# Side-chain edits to a minibinder against SigW

The target is SigW from Chloroflexota, an ECF sigma factor, one of the proteins that direct bacterial RNA polymerase to promoters.

Target sequence: MTEAQAIQRLKKGDIGGMEELVVLHQQNALRVACLITRDEEMAKDAVQETFLRIYQRIRYFDESKPFEPYLLRSVVNTAINLAEKRSKEVGLEEDLPPVDMQLLFLRATSTEDLVEYRQLKQEILDGISRLAPRERAVIIERYYLDLSEKEMAEKHDVAPGTVKWLLNVARKKLRTFMGKESDPS

Its binding site is mostly helical. Hydrophobic and aromatic target residues, including L120, I124, I139, Y143, Y144 and M178, lie among charged ones such as R31, K121 and D146. The 70-residue binder meets this surface with two helices.

Starting binder: MKEILRKIIKELEEMIEILWEALKAAFATDDDDDNEDEIYVLFKGLLSLLMRDMEVESMLARVKEEEKKQ

Predicted complex (target, then binder):
């Protein structure tokens, strides 16, 4: 079943269309959610909640536009909400152990053959994982999903200055992490 | 098929390293108002390649699992 056929069936209330969209998009949705939540189970919850929300709203989806960007924007929103809720309950940055983001993304791809280049990717992903949930989200939205700062402000119902501030904080933290890389031999 | 996927991953990782080094250099020259466009282009490219690399690595892992089941 094609994506277009799945969307058409889903617009008619056929849950079989949802199953196909999950097969097509779950892996990339999970990777994006993991960047934000730093937690595989929370990322799964975010993705599942996102697909349920899409089921409820698919009638309004403009089929002339690509589906995956629409999905991923919703994944980011759901993942932020879950990650912030946990942060309020647990004190996320101070109380949680370090997270191996590469391992979270690549559990199905845990292969010995990739060890050398894993160190570089691990360094990049580790830097991103040290950001706060909203900082990670704005990095993904700005640089991967290519949302403008204005679009992000509207999406999150915040002032444009808030988005610019979050981006500046995120970039500054990442700059600091890149300077720290000189410590190992 | 595994060899093809490994070649793609290697090429992606080489491009990721180039963009990462360029991004570090852009931060080091620190001309805040004028560097924002360069940092945007480099960071966008870097994240795009990282996500693609992880997608291809997932494909390679599936191929390896299918071979072990057979």
């Amino acid at each position: 079943m094609t994506e277009a056929q799945a969307i058409q069936r889903l617009k008619k209330g056929d849950i079989g269309g949802m199953e196909e969209l999950v097969v097509l998009h779950q892996q990339n949705a999970l990777r994006v959610a993991c960047l934000i939540t730093r937690d595989e189970e929370m990322a799964k919850d975010a993705v599942q909640e996102t697909f349920l929300r899409i089921y409820q709203r698919i009638r309004y989806f403009d089929e002339s536009k690509p589906f995956e960007p629409y999905l991923l924007r919703s994944v980011v929103n759901t993942a932020i909400n879950l990650a912030e809720k946990r942060s309020k309950e647990v004190g996320l940055e101070e109380d949680l152990p370090p997270v191996d983001m590469q391992l979270l993304f690549l559990r199905a791809t845990s292969t010995e053959d990739l060890v050398e280049y894993r160190q570089l990717k691990q360094e990049i992903l580790d830097g991103i994982s040290r950001l706060a949930p909203r900082e990670r989200a704005v990095i993904i939205e700005r640089y991967y999903l290519d949302l403008s700062e204005k679009e992000m402000a509207e999406k999150h119902d915040v002032a444009p200055g808030t988005v610019k501030w979050l981006l500046n904080v995120a970039r500054k933290k990442l700059r600091t992490f890149m300077g720290k890389e000189s410590d190992p031999s | 098929m595994k060899e093809i996927l490994r070649k793609i991953i290697k090429e992606l990782e080489e491009m990721i390293e180039i963009l990462w080094e360029a991004l570090k250099a852009a931060f080091a020259t620190d001309d805040d108002d004028d560097n924002e466009d360069e940092i945007y282009v480099l960071f966008k490219g870097l994240l795009s390649l990282l996500m693609r690399d992880m997608e291809v690595e997932s494909m390679l892992a599936r191929v390896k699992e299918e071979e072990k089941k057979q």

All structures and outcomes here are computed predictions, untested by experiment. Each step edits the parent sequence, meaning the best design so far, and edits carry forward only where stated.

## 1. F27->Q + Y40->F

Binder F27, in helix 1, rests against target R175 and M178. Y40, in helix 2, contacts target R142 and Y143 and hydrogen-bonds to D146. When this pair of edits is modeled, the complex is greatly destabilized. No reliable pose emerges; losing the ring at 27, the hydroxyl at 40, or both may be responsible.

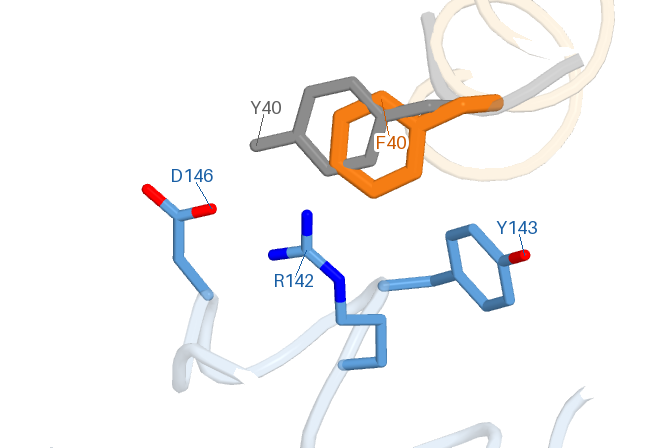
Y40->F beside target R142, Y143 and D146, with the old side chain gray, the new one orange and target residues blue. The close-ups each come from a single predicted structure, whose polar contacts are dashed; only those that persist from model to model count as bonds in the text.

## 2. F27->H

This edit changes only the binder ring lying against target R175 and M178. Binding is predicted to be looser than for the parent sequence. The new contacts are uncertain, but a smaller, more polar ring plausibly covers the target methionine less well.

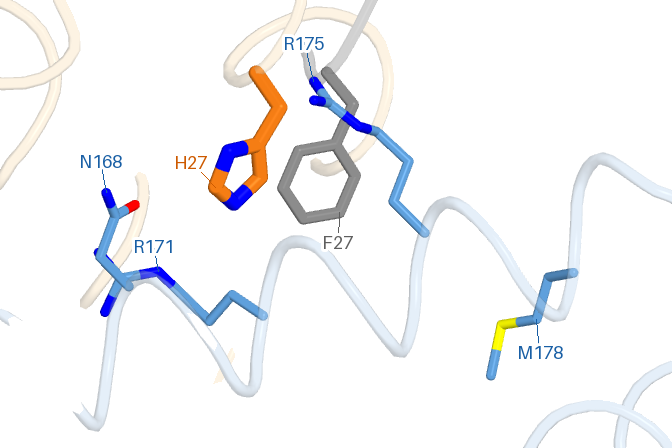
F27->H near target R171, R175 and M178.

## 3. E55->R

Binder E55, in helix 2, lies against target R31. In the E55->R variant, predicted binding is about as strong as in the parent sequence. Arginine keeps the contact despite the like charges, and binder L23 gains contact with target M178. A negative charge at 55 appears dispensable.

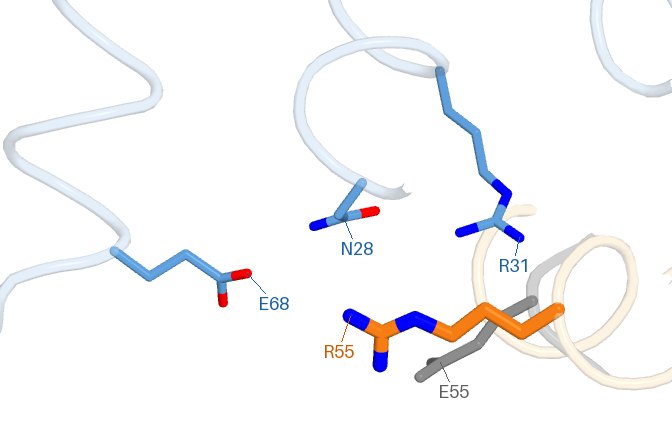
E55->R near target N28, R31 and E68.

## 4. Y40->M

Methionine replaces the binder tyrosine that meets target R142, Y143 and D146. What this produces is weaker predicted binding. The binder cannot be placed reliably, perhaps because methionine supplies neither a flat ring nor a hydrogen-bond donor.

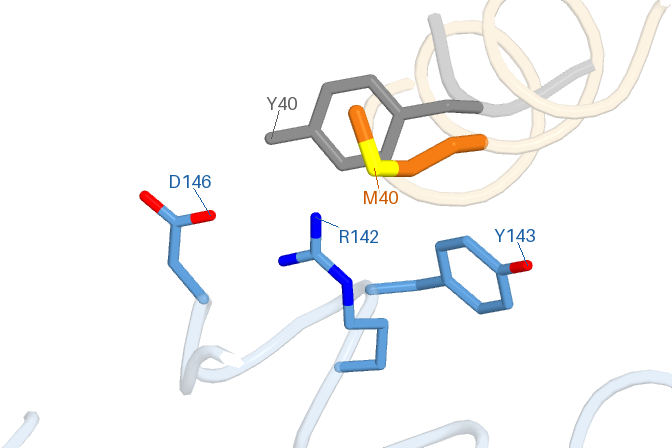
Y40->M beside target R142, Y143 and D146.

## 5. E57->A

Binder E57, in helix 2, touches target L106 and forms a salt bridge with K121. Under E57->A, predicted affinity hardly moves. Alanine makes no lasting contact, while binder W20 gains a hydrogen bond to target E123. The lost bridge may be worth little, or may be compensated.

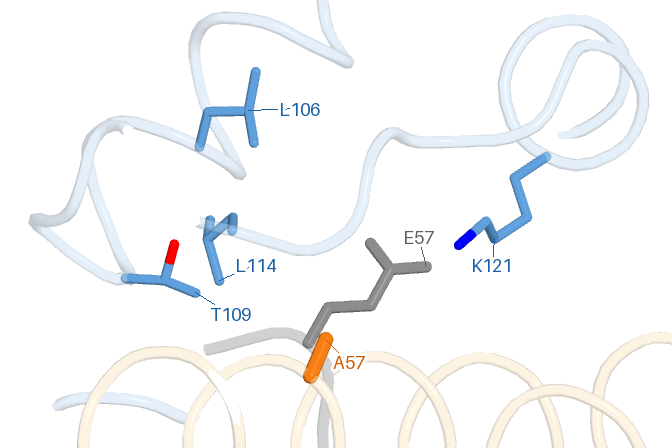
E57->A near target L106, L114 and K121.

## 6. I39->T + S58->M

In helix 2, binder I39 grazes target R171, and binder S58 hydrogen-bonds to target R31. When both edits are modeled, the complex is destabilized. Its geometry is unresolved. The lost hydrogen bond or threonine's modest helix propensity could each contribute.

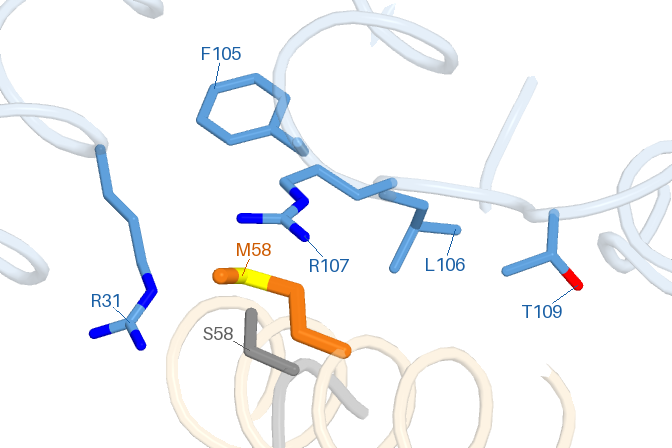
S58->M near target R31, F105 and L106.

## 7. E17->Q

Binder E17, in helix 1, leans on target L120. In predicted binding, E17->Q is probably indistinguishable from the parent sequence. Glutamine retains the contact, which suggests that it depends on side-chain shape more than charge.

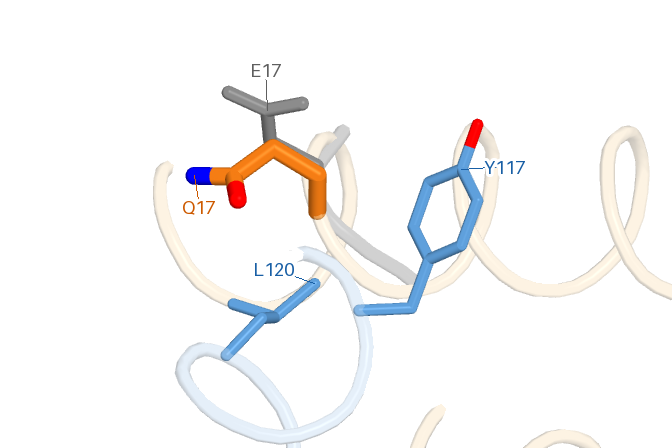
E17->Q beside target Y117 and L120.

## 8. Y40->F + K64->Q

Binder Y40 hydrogen-bonds to target D146, while K64, late in helix 2, only brushes target T111. In this variant, computed binding is weaker than in the parent sequence. No dependable pose results. The missing hydroxyl is the likelier cause, although neither edit is isolated.

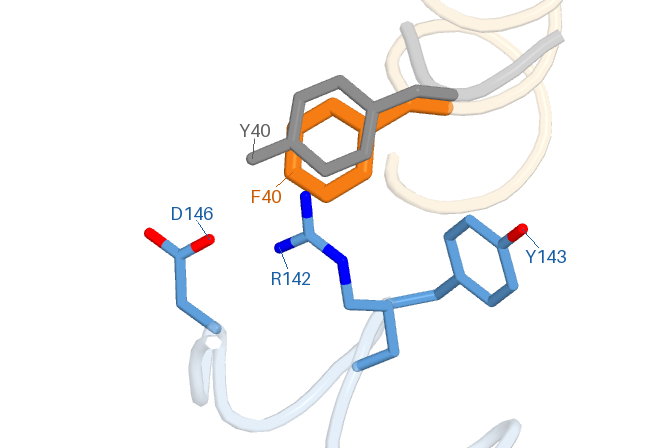
Y40->F beside target R142, Y143 and D146.

## 9. K24->E + E57->K

Binder K24, in helix 1, touches target M178 and pairs with E181; binder E57 pairs with target K121. Reversing both charges produces much weaker predicted binding. The contacts cannot be assigned, but two attractions may have become repulsions, a harsher change than removing one bridge in step 5.

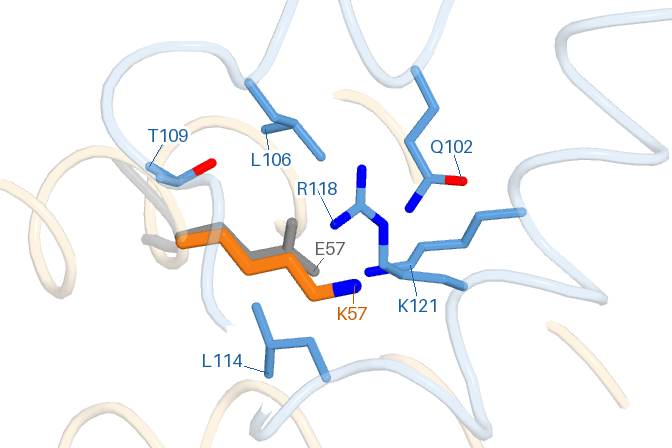
E57->K overlaid on the earlier design's pose, near target L106, R118 and K121.

## 10. R6->N + L47->Y

Binder R6, in helix 1, forms a salt bridge with target D113. L47, in helix 2, nestles against target Y143 and Y144. Under these edits, predicted affinity falls sharply, and placement becomes uncertain. Tyrosine may crowd the target's rings, and the lost bridge may add to the cost.

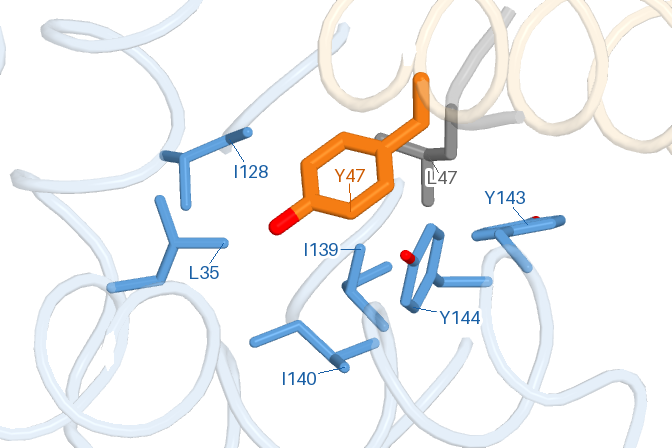
L47->Y among target L35, I139, Y143 and Y144.

## 11. E36->Q

Binder E36, in helix 2, sits near the like charge of target E149. When E36->Q is modeled, the stability of the complex is essentially unaffected. Glutamine lightly touches target K164, N168 and R171, and binder L23 meets target M178. Any repulsion relieved is probably minor.

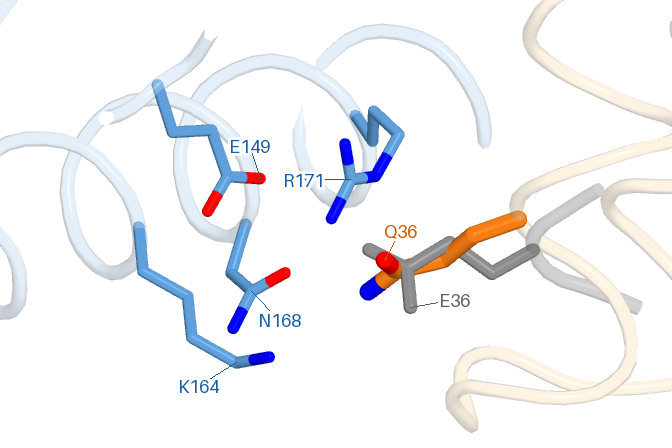
E36->Q near target E149, K164, N168 and R171.

## 12. M54->S

Binder M54, in helix 2, contacts target F105 and L125. M54->S is predicted to bind about as tightly as the parent sequence. Serine has no persistent partner, and the binder adopts a different pose. The contacts do not explain why losing this hydrophobic side chain is tolerated.

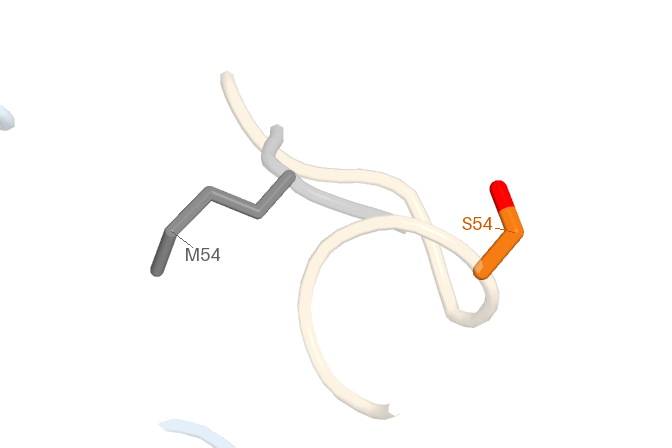
M54->S with the old binder overlaid on the new pose and no target residue near enough to draw.

## 13. R6->N + F43->K

Binder R6 pairs with target D113, and F43, in helix 2, sits against target I139, Y143 and L174. In this variant, predicted binding is far weaker than in the parent sequence. No trustworthy pose is found. A charge in this hydrophobic patch is probably costly, but R6->N also accompanies the large loss in step 10 and may contribute.

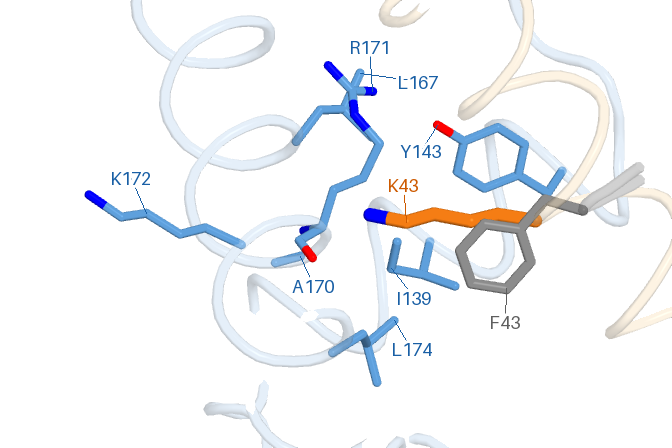
F43->K overlaid on the earlier design's pose, near target I139, Y143 and L174.

## 14. Y40->N

A short amide replaces the binder tyrosine that touches target R142 and Y143 and reaches D146. The edit produces weaker predicted binding, with no clear pose. Together with the methionine and phenylalanine variants, this suggests that the position benefits from both ring and hydroxyl.

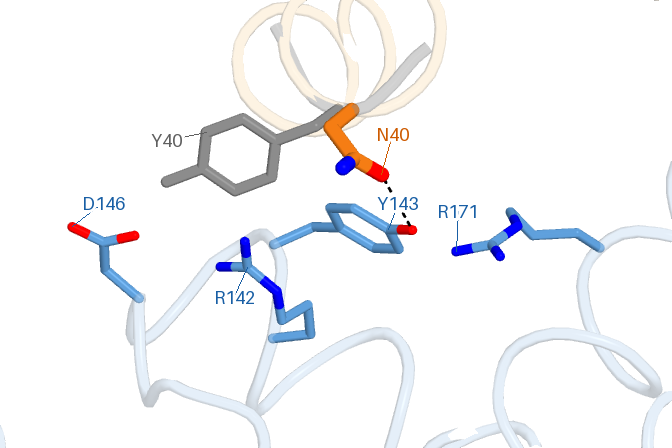
Y40->N near target R142, Y143, D146 and R171.

## 15. E13->G

Binder E13, in helix 1, contacts target Y117 and forms a salt bridge with K121. Under E13->G, predicted affinity rises sharply, and the edit is carried forward. Glycine only skims target Y117 and L120, but binder E14 and E17 now reach Y117, and binder K10 pairs with target E116. Removing bulk may let the helix settle more favorably, outweighing the lost bridge and glycine's usual cost to helix stability.

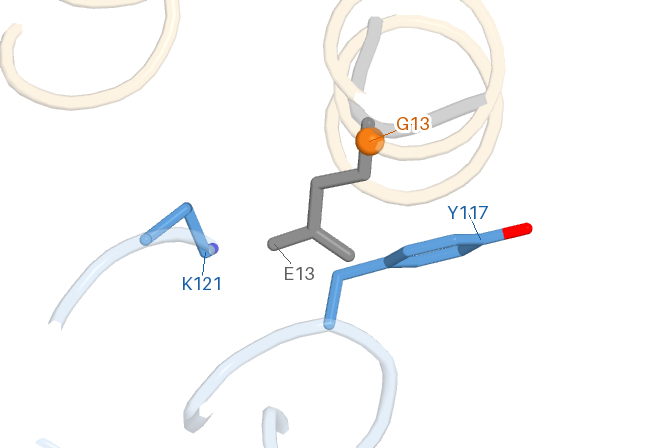
E13->G beside target Y117 and K121.

## 16. G13->S + F43->W

Binder G13 skims target Y117 and L120, while binder F43 contacts target I139, Y143 and L174. When the pair is modeled, the complex is about as stable as with the new parent sequence, which is retained. Serine touches target Y117 and hydrogen-bonds to K121; tryptophan keeps Y143 and L174 but loses I139. Binder L60 gains target A108, while the bridge from binder K10 to target E116 is among the losses. These changes may cancel.

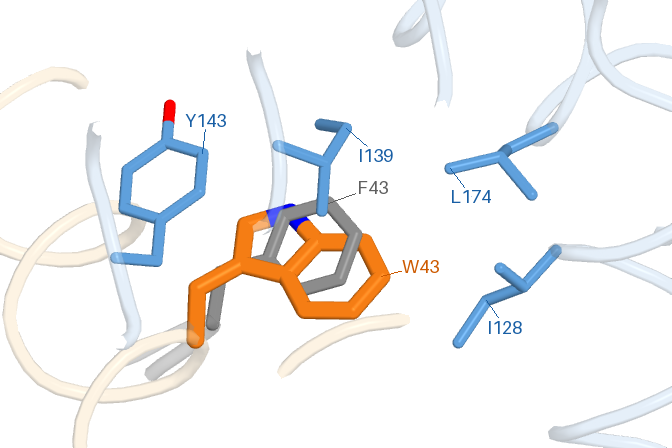
F43->W among target I128, I139, Y143 and L174.

## 17. I9->V + E55->K

Binder I9, in helix 1, rests on target L114, and binder E55 now only grazes target R31. The variant is predicted to bind more loosely than the parent sequence. Valine keeps its contact, lysine meets target N28 and R31, and binder A61 gains target A108, but binder K10 loses target E116. Since arginine is tolerated at 55 in step 3, charge alone seems an insufficient explanation; either edit could contribute.

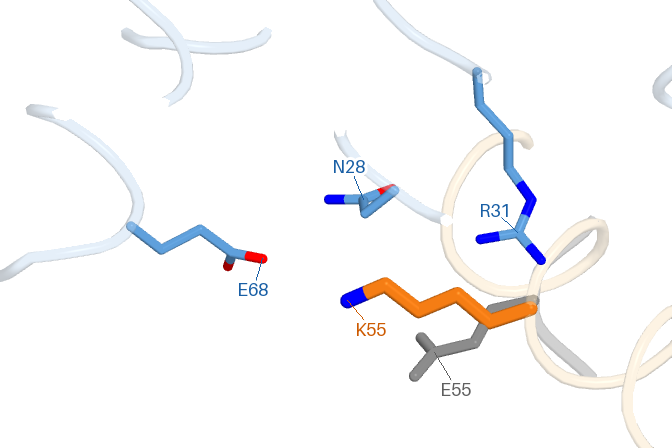
E55->K near target N28, R31 and E68.

## 18. F43->M + D53->L

Binder F43 contacts target I139, Y143 and L174; D53, also in helix 2, forms a salt bridge with target K121. In this variant, predicted binding is stronger than in the parent sequence, and both edits are kept. Methionine retains target I139 and Y143, and leucine lies against K121.

Binder I9 shifts from target L114 to Y117, binder K10 gains a backbone hydrogen bond with Y117, and binder W20 hydrogen-bonds to target E123. Binder R6 and K10 lose their salt bridges. Methionine's flexibility and leucine's fit against the lysine's hydrocarbon stem may help, but their effects cannot be separated.

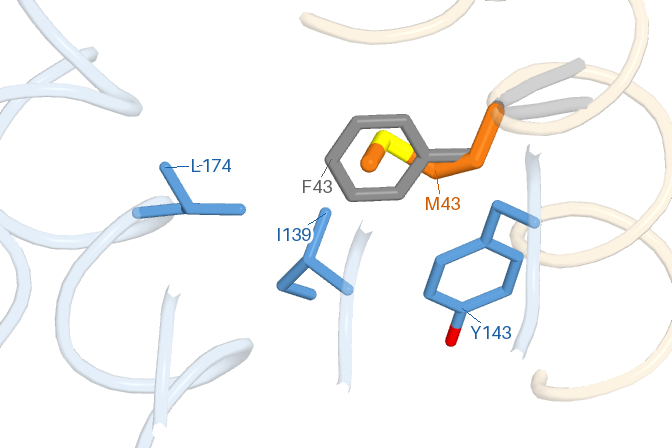
F43->M beside target I139, Y143 and L174.

## The final design and what the predictions favor

The best design carries E13->G + F43->M + D53->L and is predicted to bind far better than the starting binder, with a confidently modeled interface.

Final binder: MKEILRKIIKELGEMIEILWEALKAAFATDDDDDNEDEIYVLMKGLLSLLMRLMEVESMLARVKEEEKKQ

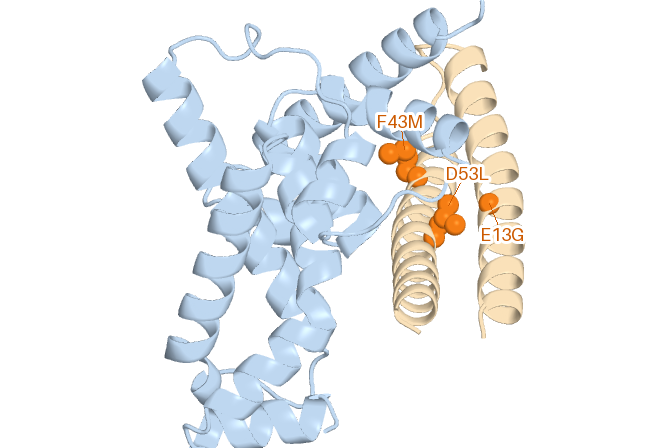
The final complex, with the target pale blue, the binder pale orange and side chains that differ from the start as orange spheres.

The predictions favor a broad hydrophobic face. On helix 1, binder W20, L23 and F27 gather around target M178, with phenylalanine preferred to histidine at 27. On helix 2, binder M43, L46, L47, L50 and M51 cover target I124, I139, Y143 and Y144. Binder position 40 favors tyrosine, which combines packing with a hydrogen bond to target D146. Position 13 favors a small residue opposite target Y117, glycine giving the only gain traceable to a single edit.

Individual charges at binder positions 17, 36, 55 and 57 appear replaceable, and leucine can stand in for aspartate at 53. On the less certain evidence of paired edits, the predictions argue against lysine at 43, tyrosine at 47, methionine in place of the hydrogen-bonding S58, and reversing the charges at 24 and 57 together.